Design review of a minibinder against a bacterial CBS domain-containing protein

The starting design was a 70-residue helical minibinder, modelled with its first and third helices lying against a largely helical surface of a bacterial CBS domain-containing protein. All structures and binding outcomes described here were computed predictions, not measurements.

Target sequence: MPEPEQVTRVKDVMRKDVVTIDGTATIIDALHLMTENSIKSLVITPHSETDAYGIVTFTDIAKKIVASDERIEMLNVFDIMTKPCIAVRGNLNIRYAVKLLTDLNISRAIVVDGDILKGIVSLSDIIKMLTKGIK

Starting binder sequence: HLSKEEKKEIKIIISKALELFKDVVKMSKKERREFLKKLKKEDPKVAKMLAKILSWFFGEDYEDILDDNQ

Backbone model:
């Protein structure tokens, strides 16, 4: 008999301390926010009802800096962010979130319920949760 | 809460650390650690920021170099 059914949902593993940034901000401003808040991802909120969420990560910034000869002060969040970013609902079973992220070859998604941003979920957070051996 | 001058200083530290990151990322692990030791003597705030950037990028601990002998 397998162990009792446990449905671990995206909301159970997501980071809830979402920090947002405007796309016109510099990457220096983005890294400042990341280091001050000890976070590696920032969300760019839509400017209108017809706009999409964006996401920018420390890894995106680092890769751009390594790959580009552009002066760092000339780079903005718009230059690096992923927009639109993939969104999932908080009630989604994490097994489907893992499949979605791996199938799309992306490391993270935003978590929304209705029009409300709830968090960010990443493959590393899900794997870390699953490898603890406890809910 | 940071003053206007402190916010400007932090941005300069980050900018300097990122400029160094462009070159230091190409080094070996041993060379990066030696670079951080030298940089700590010259500009400890930039060294601290660069160590954090390197630690995040490589998934390795570079910050330990900065804590143990000053």
């Amino acid at each position: 008999m397998p162990e009792p059914e446990q449905v671990t949902r995206v909301k159970d593993v997501m980071r809830k301390d979402v920090v947002t940034i405007d796309g016109t901000a510099t990457i220096i401003d983005a890294l400042h926010l990341m280091t001050e808040n000890s976070i590696k991802s920032l969300v760019i909120t839509p400017h209108s009802e017809t706009d999409a969420y964006g996401i920018v990560t420390f890894t995106d910034i680092a890769k751009k800096i390594v790959a580009s000869d552009e002066r760092i002060e000339m780079l903005n969040v718009f230059d690096i962010m992923t927009k639109p970013c993939i969104a999932v609902r908080g009630n989604l079973n994490i097994r489907y979130a893992v499949k979605l992220l791996t199938d799309l070859n992306i490391s993270r998604a935003i978590v929304v319920d209705g029009d409300i941003l709830k968090g960010i979920v990443s493959l590393s957070d899900i794997i870390k949760m699953l490898t603890k051996g406890i809910k | 809460h940071l003053s206007k001058e402190e916010k400007k200083e932090i941005k300069i530290i980050i900018s300097k650390a990122l400029e160094l990151f462009k070159d230091v990322v190409k080094m070996s692990k041993k060379e990066r650690r030696e670079f951080l030791k030298k940089l700590k003597k010259e500009d400890p705030k930039v060294a601290k920021m660069l160590a954090k950037i390197l630690s995040w990028f490589f998934g390795e601990d570079y910050e330990d170099i900065l804590d143990d002998n000053q």

Along the binder's first helix, I10, K11 and I14 sat against a target patch made of I28, L31 and H32, and K11 formed a salt bridge with target D29. Binder L18 lay among target L31, I65 and I72, with E19, F21, K22 and V25 extending the interface across target A62, I65, V66 and I72. From the third helix, M49, K52, I53, W56 and F57 covered target L31, M34, T35, K40, F58 and A62. Each variant was made from, and compared with, the best design so far, called the reference. Substitutions always refer to the binder.

Against the starting design, the E19Y variant won on predicted affinity. The glutamate had rested on target I72, uncomfortably close to the like charge of target E73. The tyrosine packed against both residues and hydrogen-bonded to E73 and to the backbone of I72. Binder K22 also gave up its contact with target I72 and gained a hydrogen bond to the backbone of target S68. Replacing a repulsion with a neutral ring that could both pack and hydrogen-bond probably explained the gain. E19Y was carried forward in the new reference.

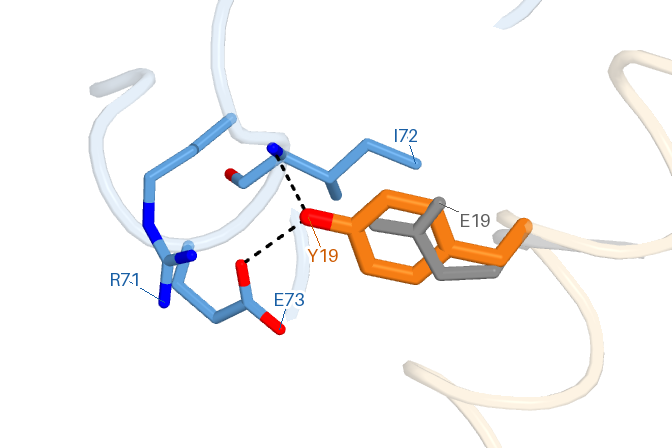
E19Y beside target R71, I72 and E73, with the old side chain in gray, the new one in orange and the target residues in blue. Throughout, dashed lines are the polar contacts of just the one model drawn; a bond that most other predictions lack is treated as absent in the text.

Summed up briefly, the prediction for K11D, L18V and K52R together was far worse. No reliable bound arrangement emerged. K11D put an acid where lysine had paired with target D29, L18V shortened the side chain lying among target L31, I65 and I72, and K52R kept a positive charge beside target T35. Charge repulsion and lost packing were both plausible causes, but they could not be separated.

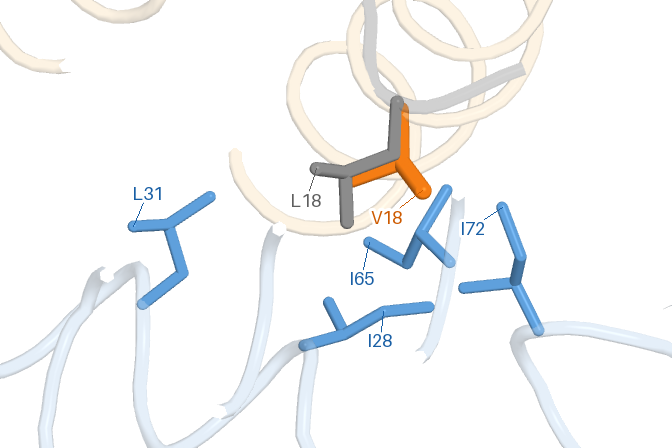
L18V with target I28, L31, I65 and I72, the variant overlaid on the earlier design's pose.

When I14V was introduced, predicted binding weakened. Valine still touched target I28, L31 and H32, as isoleucine had, while contact with target I28 was lost by binder K11 and picked up by binder L18. The side chain was only one methyl group smaller, which suggested that the position depended on a close fit.

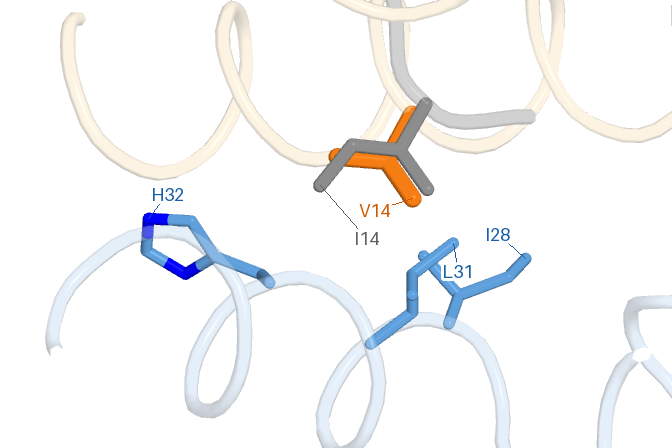
I14V against target I28, L31 and H32.

L18R was predicted to strongly disfavor complex formation. The variant could not be placed on the target with confidence. Leucine had been surrounded by target L31, I65 and I72, and a long, charged arginine presumably found neither room nor a polar partner among them.

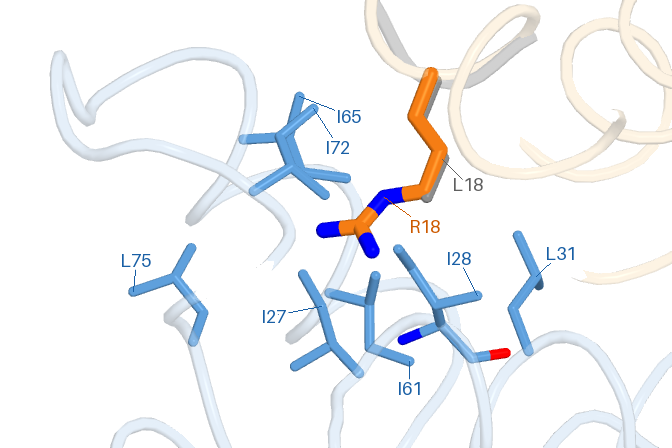
L18R superimposed on the earlier design's pose, with target I27, I28, L31, I61, I65, I72 and L75.

Against the reference, the L18D variant lost heavily on predicted affinity. It too lacked a dependable bound structure. Aspartate is close to leucine in shape, so the likely problem was the cost of stripping water from a charge in such a nonpolar pocket. Neither sign of charge had suited the position.

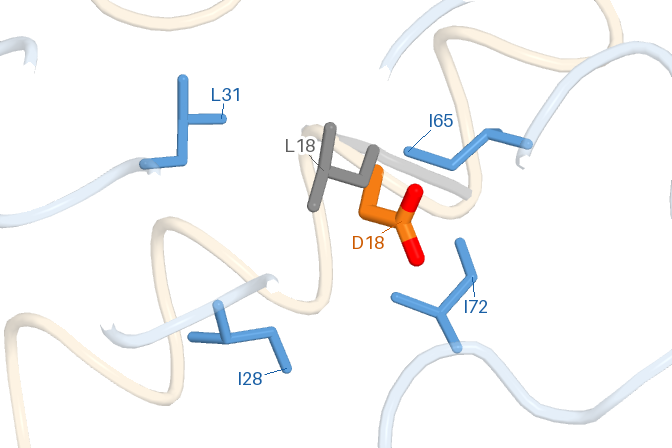
L18D among target I28, L31, I65 and I72, shown on the earlier design's pose.

The computed verdict on I14L, K22V and F57Y together was much worse. The binder shifted on the target. Residue 14 left target I28, L31 and H32 for I72, and residue 22 exchanged target I65 and the S68 backbone hydrogen bond for contacts with target A62 and V66. Y57 kept target F58, lost A62 and reached K40, with which it made a backbone hydrogen bond. Binder I10 and K11 lost their original partners, including the salt bridge to target D29. The new contacts apparently did not make up for the old ones, though no single substitution could be blamed.

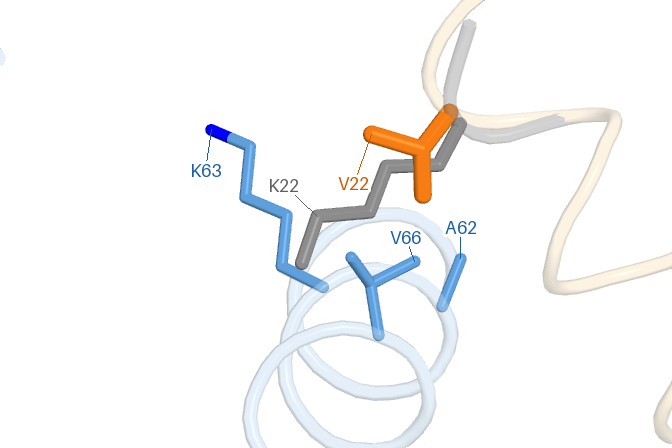
K22V near target A62, K63 and V66, with the old binder overlaid on the new pose.

With W56F in the binder, modelled binding weakened sharply. Tryptophan had spanned target M34, T35, K40 and F58. Phenylalanine kept the last three but no longer reached M34, and binder I53 lost touch with target L31. The site seemed to need the full breadth of the indole ring, and aromatic character alone was not enough.

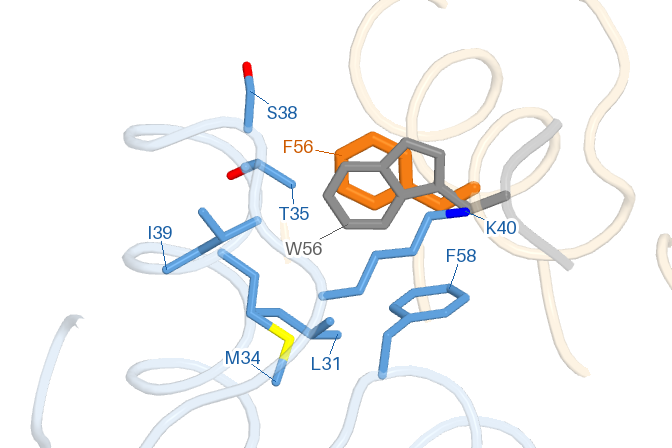
W56F with target L31, M34, T35, S38, I39, K40 and F58.

F21Y likely disfavored complex formation. Tyrosine retained the phenylalanine's contacts with target A62 and V66 and added I65, while binder W56 gained target S38. These extra contacts did not explain the predicted loss. One possibility was that the hydroxyl sat against a nonpolar surface with no hydrogen-bond partner.

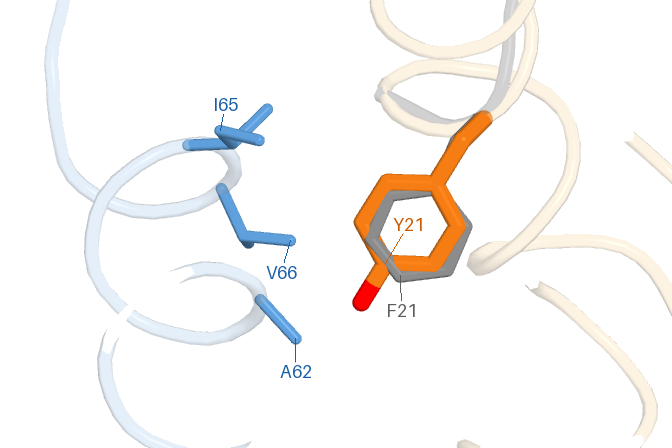
F21Y against target A62, I65 and V66.

The I14S variant lost to the reference on predicted affinity. Serine only grazed target I28, L31 and H32, where isoleucine had packed. As with valine, binder L18 took up contact with target I28 and binder K11 lost it. A small polar side chain probably left this patch underfilled.

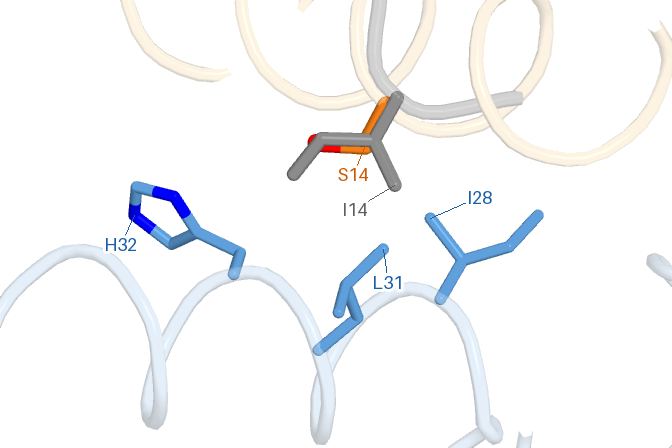
I14S facing target I28, L31 and H32.

In a word, the prediction for I53L, F57E and D68E together was neutral. L53 kept the isoleucine's contacts with target L31 and F58. E57 still lay on target F58 but lost A62, and binder F21 traded target V66 for F58. Residue 68, in a binder loop, had no lasting contact with the target in either form. Position 57 thus appeared tolerant, at least in this combination, although opposing effects could have cancelled. The substitutions were not kept.

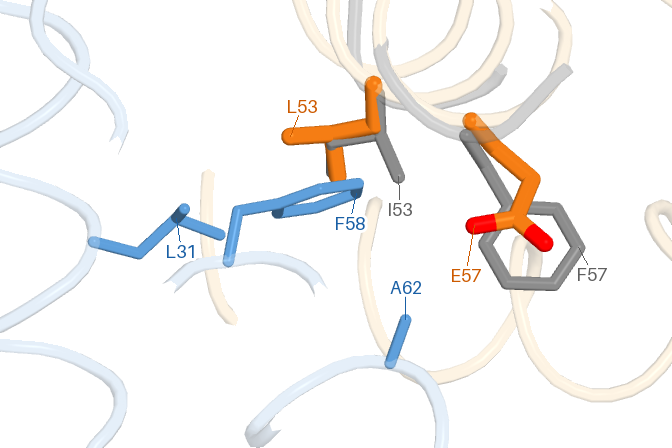
I53L and F57E with target L31, F58 and A62.

When I14F was introduced, expected binding fell steeply. The prediction gave no convincing complex. A rigid ring was probably too bulky for the space isoleucine had occupied against target I28, L31 and H32. Taken with valine and serine, this suggested a narrow size preference at position 14.

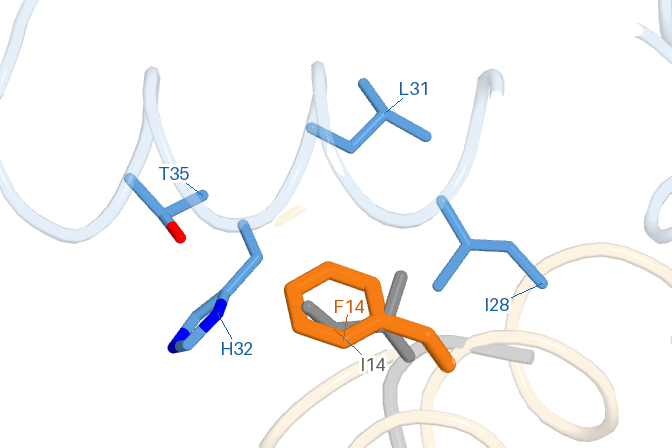
I14F with target I28, L31, H32 and T35.

L18H was computed to disfavor complex formation strongly. Again the binder had no well-defined placement. Histidine need not carry a charge, but its flat, polar ring was presumably a poor substitute for leucine among target L31, I65 and I72. The pocket appeared to require a nonpolar side chain.

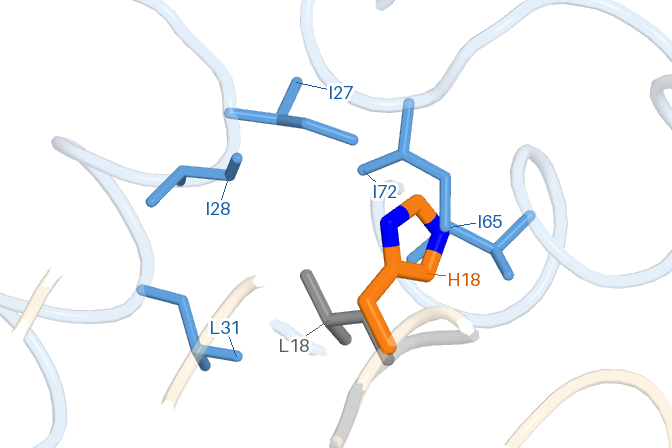
L18H placed on the earlier design's pose, with target I27, I28, L31, I65 and I72.

Against the reference, the variant carrying S15H, F21W and I53V lost by a wide margin on predicted affinity. It was modelled in a different pose. Binder S15 had hydrogen-bonded to target E73, whereas H15 found no consistent partner. W21 left target A62 and V66 and hydrogen-bonded to target T102, and V53 left target L31 and F58 to brush target I127, L130 and T131. The original site had been abandoned, but which substitution caused this remained unresolved.

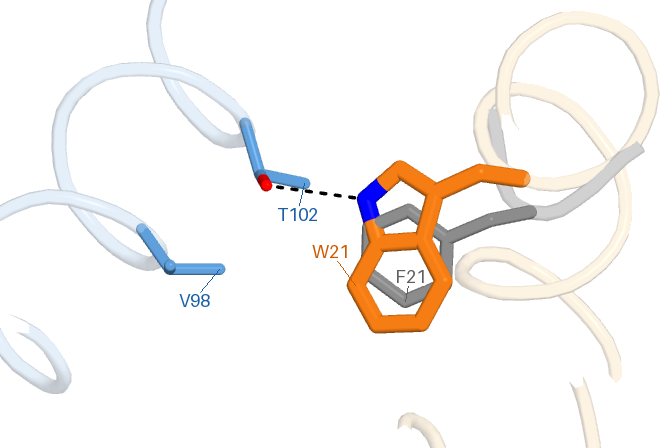
F21W near target V98 and T102, with the old binder superimposed on the new pose.

Put briefly, K11N, I14V and K52E together were far worse in the prediction. No trustworthy pose was obtained. Asparagine could not keep the salt bridge to target D29, valine reduced the bulk against target I28, L31 and H32, and glutamate reversed the charge beside target T35. I14V alone had done less damage, so one or both of the lysine replacements probably contributed.

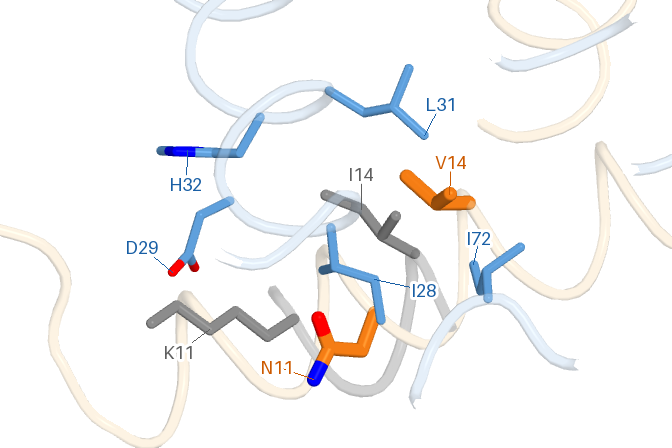
I14V and K11N with target I28, D29, L31, H32 and I72.

When L2M, I10H and K52Q were introduced together, predicted binding improved. In the binder's N-terminal loop, L2 had only skimmed target H32, whereas M2 packed against target E36. H10 kept the isoleucine's packing on target H32 and added a hydrogen bond to it, and Q52 rested on target T35 as lysine had. Binder K7 and K11 also came into contact with target H32, while binder I53 lost target L31. Fuller engagement around target H32 and E36 was a reasonable explanation, although the credit belonged to the three as a group. All were carried forward alongside E19Y in the new reference.

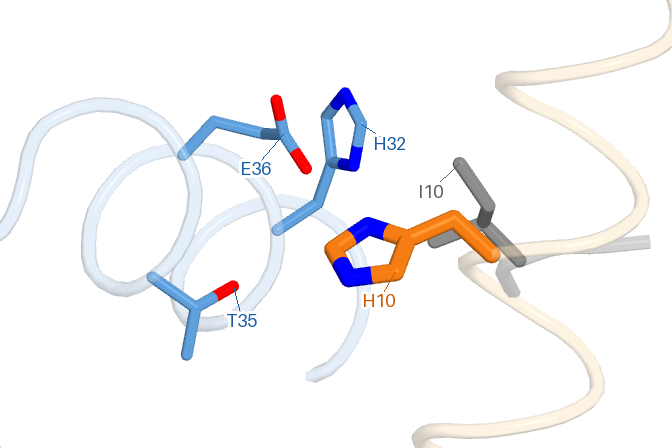
I10H beside target H32, T35 and E36.

M2Y, H10L and Y19R together were predicted to disfavor complex formation markedly. Y2 still lay on target E36, and L10 still packed on target H32 but could not hydrogen-bond to it. R19 touched target I72 and formed a salt bridge with target E73, replacing the tyrosine's packing on E73 and its hydrogen bonds to both residues. Binder Q52 also lost target T35. The salt bridge evidently did not offset the combined losses, though the arginine's own effect was not isolated.

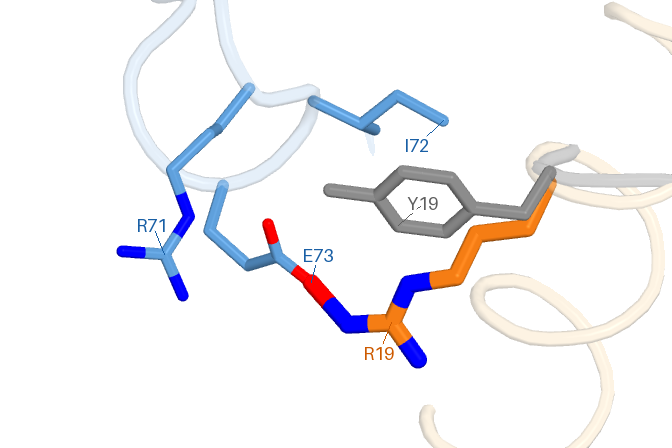
Y19R beside target R71, I72 and E73.

Against the reference, the variant with K11N, I14L and I53S lost badly on predicted affinity. N11 hydrogen-bonded to target H32 but gave up the lysine's packing and its salt bridge to target D29. L14 kept target L31 and H32 but lost I28, and S53 still touched target F58. Binder H10 gained a hydrogen bond to target T35. However, binder K7 lost target H32, L18 lost target I65, and Y19 lost its bond to the backbone of target I72. The first helix seemed to have loosened along its length, with the individual causes unclear.

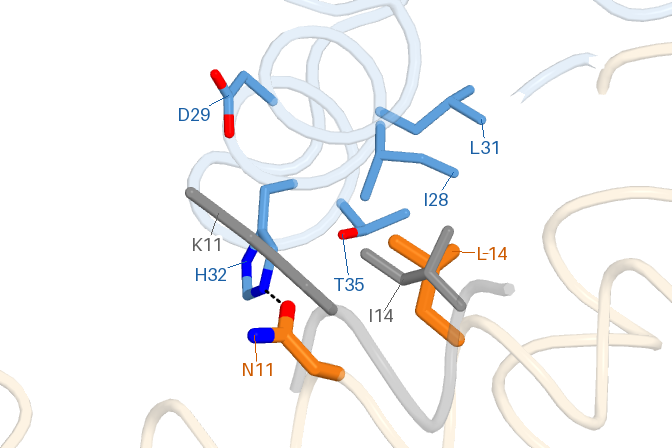
I14L and K11N with target I28, D29, L31, H32 and T35.

The best design overall carried L2M, I10H, E19Y and K52Q. Its predicted binding was far better than that of the starting design, and its interface was modelled with confidence.

Final binder sequence: HMSKEEKKEHKIIISKALYLFKDVVKMSKKERREFLKKLKKEDPKVAKMLAQILSWFFGEDYEDILDDNQ

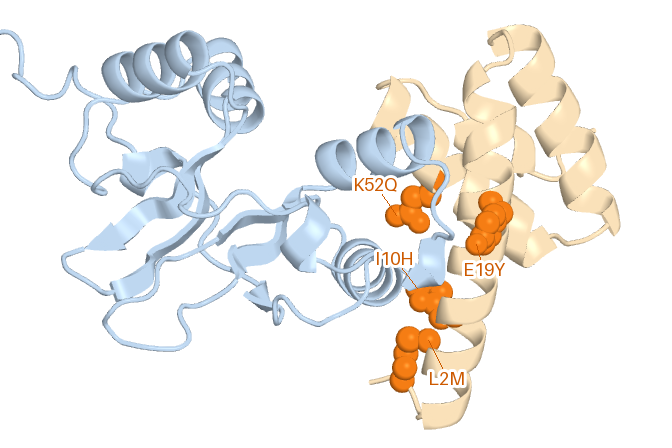
The whole final complex, with the target in pale blue, the binder in pale orange and the side chains that differ from the start as orange spheres.

For this target, the predictions favored a closely fitted nonpolar core at binder positions 14, 18, 21 and 56. They preferred isoleucine at 14 against target I28, L31 and H32, leucine at 18 among target L31, I65 and I72, phenylalanine at 21 on target A62 and V66, and tryptophan at 56 reaching from target M34 to F58. Around that core they favored side chains that could both pack and hydrogen-bond, most clearly tyrosine at 19 beside target I72 and E73. Histidine at 10 against target H32, methionine at 2 and glutamine at 52 were supported as a set. Lysine at 11, paired with target D29, looked worth keeping, although it had only been replaced in combinations, and positions 53 and 57 appeared to allow some variation. The predictions argued against charged or polar residues at 18, smaller or aromatic residues at 14, an added hydroxyl at 21, a smaller ring at 56, and an acid at 19 facing target E73.